Fitting an antibody to a helical patch on a YhcG domain

A tryptophan sits on a helix amid phenylalanines, a methionine and a tyrosine, marking the site studied here. The target is the YhcG N-terminal domain-containing protein from Xylanibacter, possibly just one domain of it. All structures and binding effects below come from computer prediction, not from experiments.

The target sequence is: MEEVGKYAQPEAQMLIEDLRQIVKQARIHVAATANYELTMMYWHIGERINRDLLGNQRVEYGKQIVTQVATQLQEEYGKRGFETRNIRRMMQFASLFT

The starting antibody Fv is: VH: EVQLQQSGPVLVKPGASVKISCKASGYTFTDYPMHWVRQSNGKSLEWIGRIYPLSDTTSYKHNFKDKASLTVDKSSSTAYMELHSLTSEDSAVYYCARFMFDYWGQGTTLTVSS VL: QAVVTQESALTTSPGETVTLTCRSSTGAITEDHYANWVQEKPDHLFTGLIAGTSARVPGVPARFSGSLIGDKAALTITGAQTEDEAIYFCALAHEKVQVFGGGTKLTVL

Modelled complex:
């Protein structure tokens, strides 16, 4: 094929599409693997909070500790994923499998 | 690597009880619940119950509450399922599976024959 | 009690994309059902594929992905391989009880 000066537009488009698929598959794989570790972490966060609440059954403590945990984790690890709503979902997740 | 090693096949008569073991390795045993599942006649899976080794907390499917008893031995990282008052309908392959069904034992074939 | 329904059988060819579905009698499947996908190969070899809707178990090939599509949980195999011929089960959490689907036999010709 012509290697000397120019390559055909259809050949370049096939190459670019092949490269797009390579990049896309690698990115999907990385995201799915990270989601597994995050899922395990979320379960353990919820389990640990639930276990703490069994040791202190005051309603006000339960409300305070979720907010305190959310604030502290957000300060240390960033806000994404550690909103109070997500902390409560982690606790529900843990209860479903304990 | 996570491994779940189950005890070998069992042949018993109706009315007997058996205890099936599931030894875990490659992770901290008390970090995750363990499920028990059976597969009868090469088809459907039935969830029997779950035990959380950290607290010994159990949960059972309602139809298995009087059939199965789940325990753990933390020192040996081993989960146990005892099956009671066996009938031929309990003949199946029994599996332990971790947490989100991410890792499975190799299965234990139970045959109950008169 | 909840019934979880899957296609009984599907046929595909190597290199094709195939989607298996999982449906609950109680209504739409959500992230709170923590749909898990499991592969059974001969003889009684069970392998976890997907945890909690979309998270891939370590070591599972990238061609396996999990999602929610409409009211169903879905397992998609992008570029099916002959070794993917197997039975695929979904499991859903309904409160503290796990419910398995009937399994889908995937044939790869």

Numbering runs sequentially along each chain. Antibody residues are marked heavy-chain or light-chain, and all others belong to the target. Each mutant is built on and compared with the current lead, initially the starting antibody.

What happens on changing heavy-chain tyrosine 52 to histidine and light-chain serine 54 to glutamate? The tyrosine, in CDR-H2, rests against Trp43, Glu47 and Thr98 and hydrogen-bonds to Glu47, while the serine grazes Ala32 and Asn35. The result is a predicted loss. Histidine keeps the bond but no longer packs against Glu47, and the glutamate finds no lasting partner. The smaller ring may cover this surface less well.

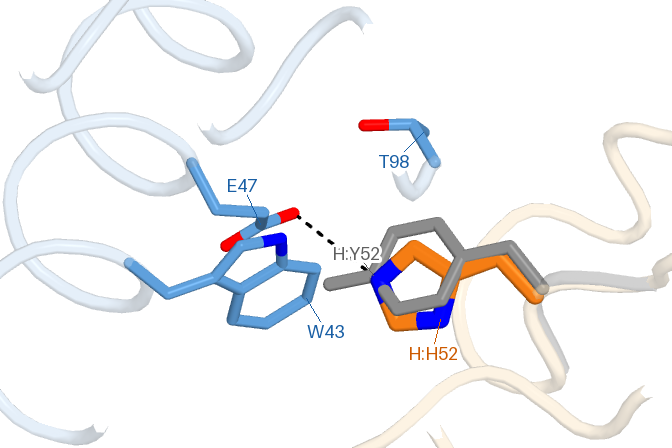
Heavy-chain tyrosine 52 to histidine beside Trp43, Glu47 and Thr98, with the old side chain gray, the new one orange and target residues blue. Here and below, any dashes link polar atoms that lie close in one sampled model; the discussion ignores those that don't recur across predictions.

How about heavy-chain phenylalanine 99 to isoleucine with light-chain alanine 55 to glycine? The CDR-H3 phenylalanine touches Met40, Trp43, Phe93 and Phe97, and the CDR-L2 alanine touches Asn35 and Tyr36. This mutant is a better predicted binder and becomes the current lead. Isoleucine gives up only Phe93, and glycine makes little contact. Nearby, heavy-chain Met100 reaches Met40 and light-chain Ser54 hydrogen-bonds to Asn35, so trimming either side chain may let the loops settle closer.

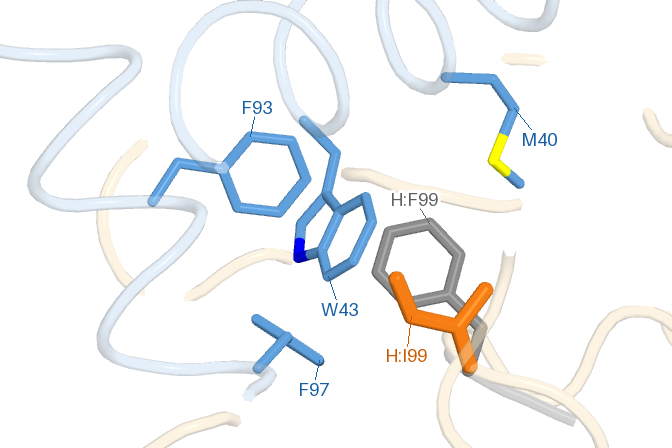
Heavy-chain phenylalanine 99 to isoleucine, with Met40, Trp43, Phe93 and Phe97.

What follows from heavy-chain isoleucine 99 to proline and light-chain valine 57 to proline? The isoleucine meets Met40, Trp43 and Phe97, and the valine meets Tyr36. A large predicted loss follows, with no reliable placement of the antibody. Proline restricts the backbone and removes its amide hydrogen, which could distort either loop.

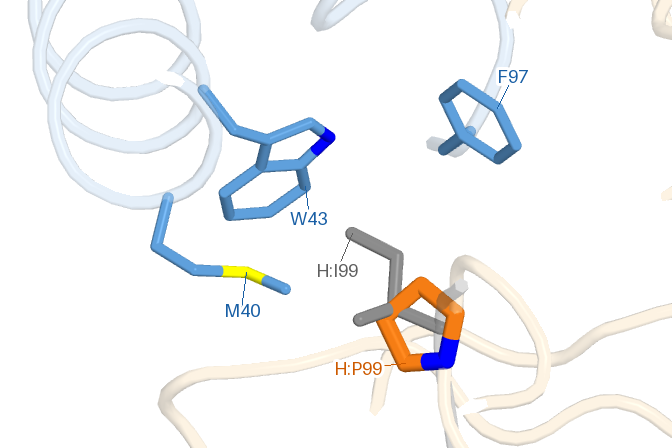
Heavy-chain isoleucine 99 to proline, with Met40, Trp43 and Phe97.

Where do heavy-chain aspartate 31 to histidine and light-chain tyrosine 34 to methionine take us? The CDR-H1 aspartate bonds to His44 through its backbone, and the CDR-L1 tyrosine lies against Phe93, Leu96 and Phe97. The pair is predicted to be very harmful. The backbone bond disappears and methionine misses Leu96. A flexible chain may be a poor substitute for a broad ring here.

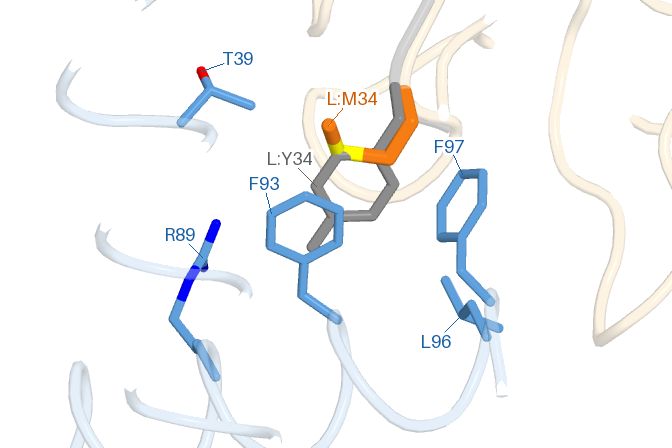
Light-chain tyrosine 34 to methionine, with Thr39, Arg89, Phe93, Leu96 and Phe97.

What of heavy-chain tyrosine 32 to lysine plus light-chain arginine 56 to tryptophan? The tyrosine leans on His44. The CDR-L2 arginine contacts His29 and Ala32, hydrogen-bonding to the first and pairing backbones with the second. This is a poorer predicted binder. Lysine bonds to His44, but heavy-chain Asp31 stops doing so, and tryptophan keeps the packing and backbone pairing without the bonds to His29. Either exchange could be responsible.

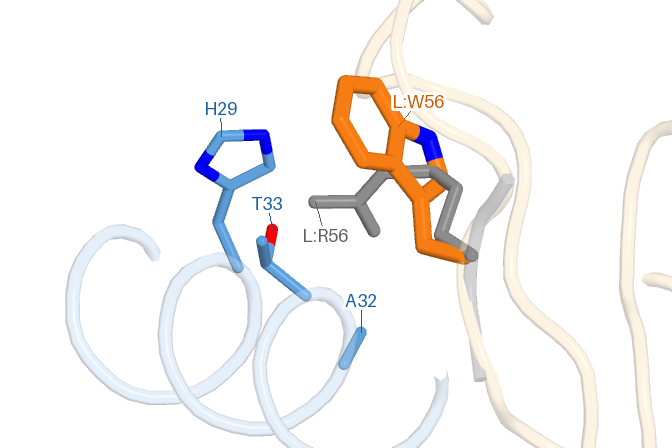
Light-chain arginine 56 to tryptophan, with His29, Ala32 and Thr33.

How does the antibody respond to heavy-chain leucine 54 to tryptophan and heavy-chain isoleucine 99 to alanine? The leucine lies along Arg51, and the isoleucine sits among Met40, Trp43 and Phe97. The predicted loss is large, and no trustworthy complex emerges. Alanine may leave a hydrophobic gap, or tryptophan may crowd the edge of the site.

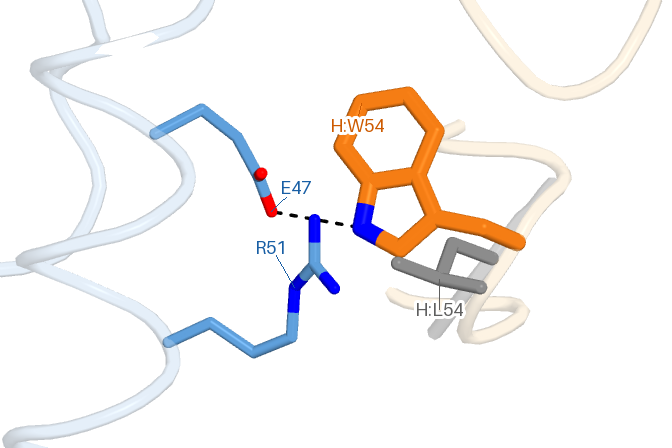
Heavy-chain leucine 54 to tryptophan, with Glu47 and Arg51.

What if we change heavy-chain aspartate 31 to phenylalanine and heavy-chain isoleucine 99 to tryptophan? These residues supply the backbone bond to His44 and the contacts with Met40, Trp43 and Phe97, respectively. The combination is predicted to be harmful. Phenylalanine loses the bond, while tryptophan reaches Tyr36 and Thr39 but leaves Phe97. It also appears to displace heavy-chain Met100 from Met40, suggesting too much bulk.

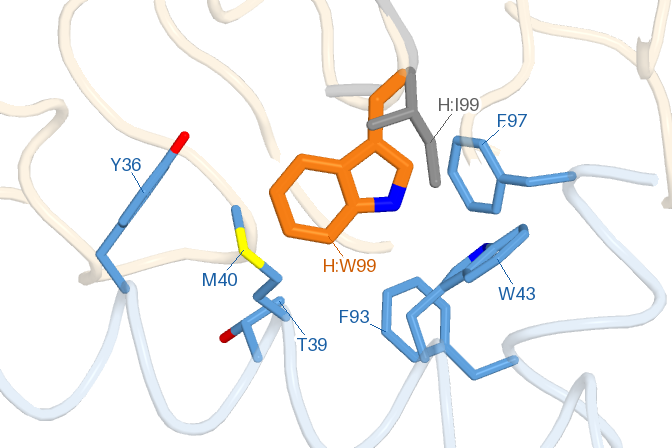
Heavy-chain isoleucine 99 to tryptophan, with Tyr36, Thr39, Met40, Trp43, Phe93 and Phe97.

What comes of heavy-chain tyrosine 52 to leucine with light-chain lysine 96 to methionine? The tyrosine spans Trp43, Glu47 and Thr98, whereas the CDR-L3 lysine only brushes Ser95 and Leu96. The mutant is a much poorer predicted binder. Methionine gains contact with Ser95, but leucine cannot hydrogen-bond to Glu47 and falls short of Thr98. That position probably benefits from both reach and a polar group.

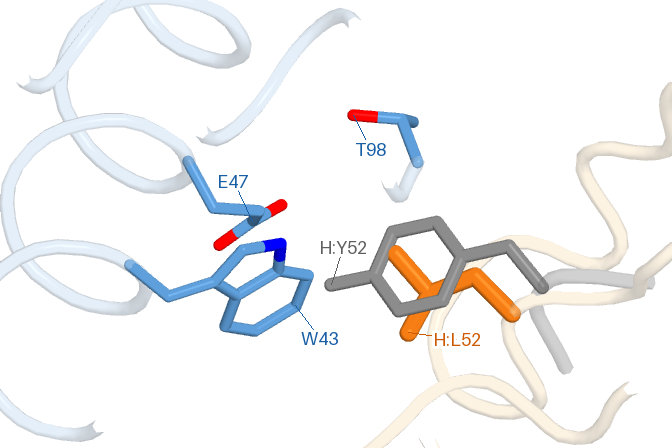
Heavy-chain tyrosine 52 to leucine, with Trp43, Glu47 and Thr98.

How do heavy-chain arginine 50 to serine and light-chain tyrosine 34 to phenylalanine fare? The arginine bonds to the Leu96 backbone and lies on Phe97, and the tyrosine covers Phe93, Leu96 and Phe97. They bring a predicted loss. Serine bonds to the Thr98 backbone instead, and phenylalanine retains only Phe93. Both positions let go of Leu96 and Phe97, a plausible cause.

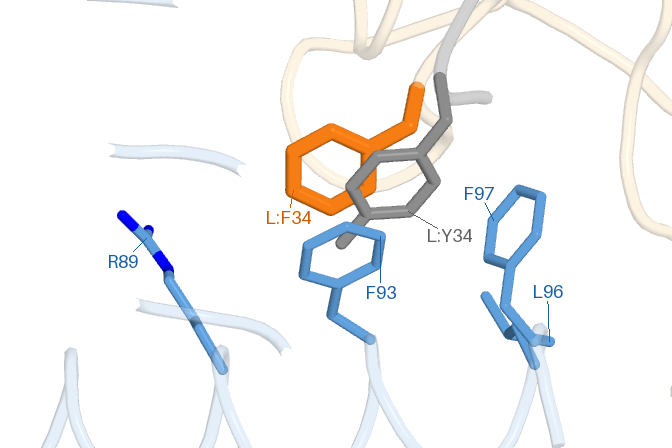
Light-chain tyrosine 34 to phenylalanine, with Arg89, Phe93, Leu96 and Phe97.

What would heavy-chain tyrosine 52 to valine and light-chain glycine 55 to phenylalanine do? The tyrosine holds Trp43, Glu47 and Thr98, and the glycine skims Ala32, Asn35 and Tyr36. They are predicted to be very harmful, leaving the binding arrangement uncertain. Valine lacks tyrosine's reach and hydroxyl, and phenylalanine may not fit so near the helix.

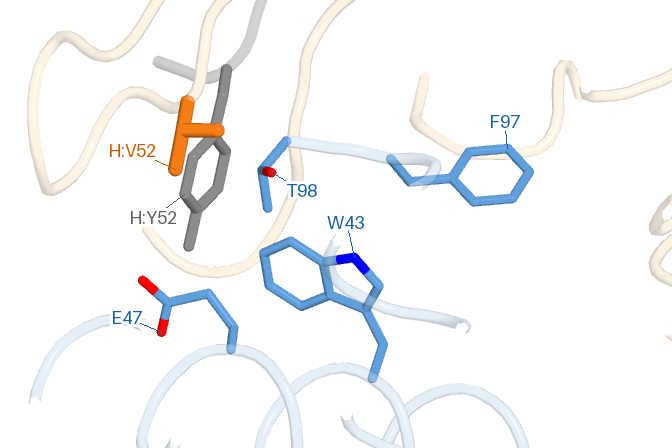
Heavy-chain tyrosine 52 to valine, with Trp43, Glu47, Phe97 and Thr98.

And heavy-chain aspartate 31 to leucine with heavy-chain arginine 50 to methionine? The aspartate bonds to His44, and the arginine bonds to the Leu96 backbone while touching Phe97. The answer is a predicted loss. Methionine lies against Phe97 and Thr98, but both hydrogen bonds are gone. Hydrophobic contact apparently does not make up for them.

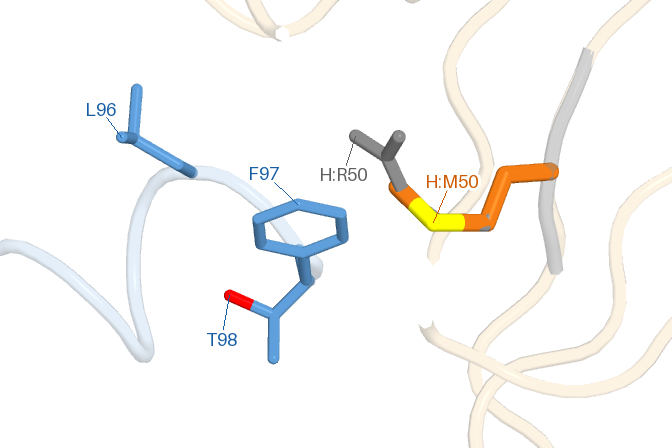
Heavy-chain arginine 50 to methionine, with Leu96, Phe97 and Thr98.

What about light-chain arginine 56 to isoleucine and light-chain glutamate 95 to methionine? The arginine packs and hydrogen-bonds with both His29 and Ala32, while the glutamate hardly reaches Leu96. This pair gives a predicted gain and becomes the current lead. Isoleucine sheds the bonds to His29 but keeps the packing and the Ala32 backbone bond, and adds Thr33. Its compact branch may suit this helix face. Methionine remains peripheral, though removing a charge near Leu96 could also contribute.

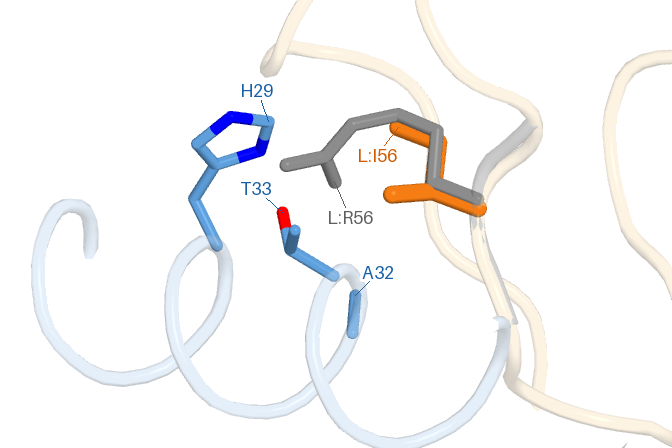
Light-chain arginine 56 to isoleucine, with His29, Ala32 and Thr33.

What is the effect of light-chain tyrosine 34 to phenylalanine with light-chain proline 58 to tryptophan? The tyrosine covers Phe93, Leu96 and Phe97, and the proline rests on Tyr36. A large predicted loss results. Phenylalanine keeps its partners this time, and tryptophan adds Thr33 and a hydrogen bond to Glu37, so the contacts do not explain it.

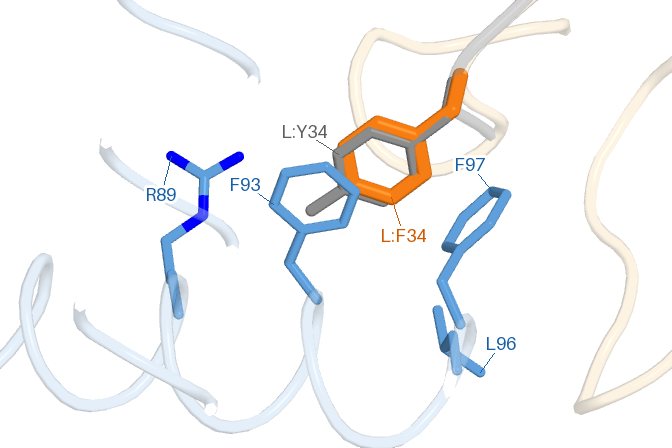
Light-chain tyrosine 34 to phenylalanine, with Arg89, Phe93, Leu96 and Phe97.

How do light-chain alanine 51 to tryptophan and light-chain proline 58 to methionine compare? Both the framework alanine and the proline touch Tyr36. The mutant is a far poorer predicted binder. Tryptophan spreads across Asn35, Tyr36 and Thr39, and methionine moves to His29. The heavy chain loses contacts at His44, Glu47 and Arg51, as though added bulk tilts the whole antibody.

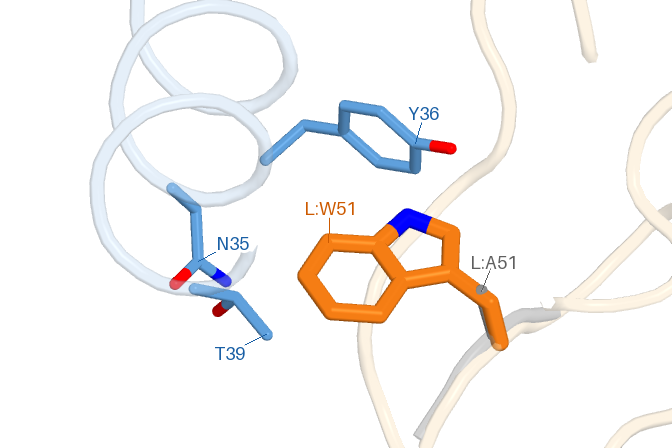
Light-chain alanine 51 to tryptophan, with Asn35, Tyr36 and Thr39 and the old binder overlaid on the new pose.

What happens with heavy-chain methionine 100 to leucine and light-chain isoleucine 56 to tyrosine? The methionine contacts Met40, Phe93 and Phe97, and the isoleucine contacts His29, Ala32 and Thr33. The mutations are predicted to be very harmful. Leucine keeps the same partners, but tyrosine loses Thr33 and light-chain Val57 leaves Tyr36. These modest shifts only partly explain the loss.

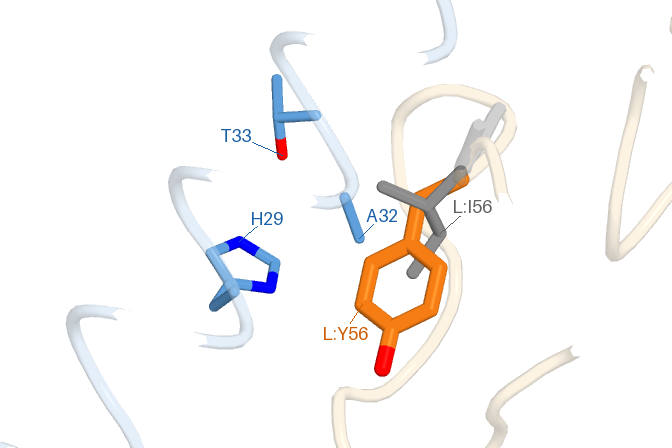
Light-chain isoleucine 56 to tyrosine, with His29, Ala32 and Thr33.

What of light-chain tyrosine 34 to glycine with light-chain isoleucine 56 to proline? The tyrosine covers Phe93, Leu96 and Phe97, and the isoleucine touches His29, Ala32 and Thr33, pairing backbones with Ala32. Here the predicted loss is large. Glycine all but abandons its hydrophobic patch, and proline, lacking an amide hydrogen, touches only Ala32 without the bond. The light chain probably weakens at both places.

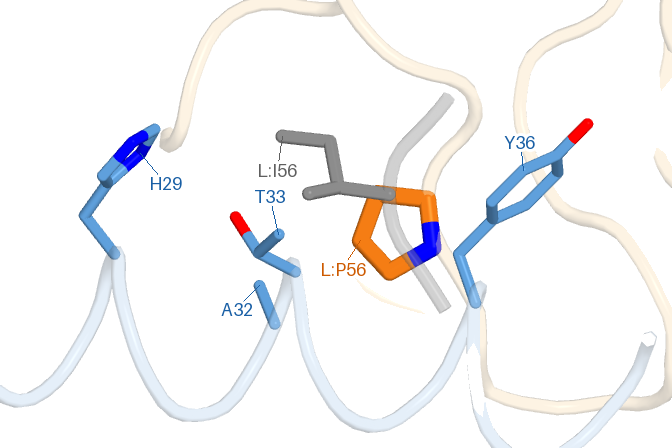
Light-chain isoleucine 56 to proline, with His29, Ala32, Thr33 and Tyr36.

The best design overall carries heavy-chain Ile99 and light-chain Gly55, Ile56 and Met95. It is a better predicted binder than the start, with a moderately confident modelled interface.

Its sequence is: VH: EVQLQQSGPVLVKPGASVKISCKASGYTFTDYPMHWVRQSNGKSLEWIGRIYPLSDTTSYKHNFKDKASLTVDKSSSTAYMELHSLTSEDSAVYYCARIMFDYWGQGTTLTVSS VL: QAVVTQESALTTSPGETVTLTCRSSTGAITEDHYANWVQEKPDHLFTGLIAGTSGIVPGVPARFSGSLIGDKAALTITGAQTEDEAIYFCALAHMKVQVFGGGTKLTVL

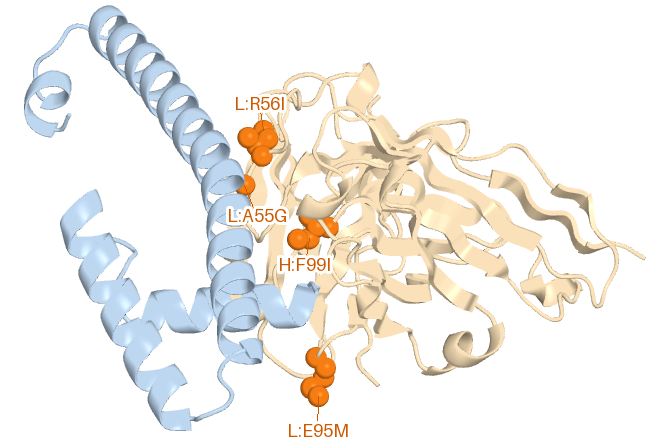
The final complex, with the target pale blue, the antibody pale orange and side chains that differ from the start as orange spheres.

What does this target want? Because mutations came in pairs, individual preferences remain inferences. The predictions favor medium-sized hydrophobic side chains over Met40, Trp43, Phe93 and Phe97, supplied by heavy-chain Ile99 and Met100, with light-chain Tyr34 alongside. Around that core they favor heavy-chain Tyr52 bonding to Glu47, heavy-chain Arg50 bonding to the backbone near Phe97, and heavy-chain Asp31 at His44. Heavy-chain Arg98 and Asp102, never varied, hydrogen-bond to Tyr36.

Along the helix from His29 to Tyr36, the predictions favor compact residues: light-chain Ala51, Gly55, Ile56 and Pro58, with the backbone bond to Ala32 intact. They disfavor large aromatics there, new prolines in the contacting loops, and stripping the polar groups from heavy-chain positions 31, 50 and 52.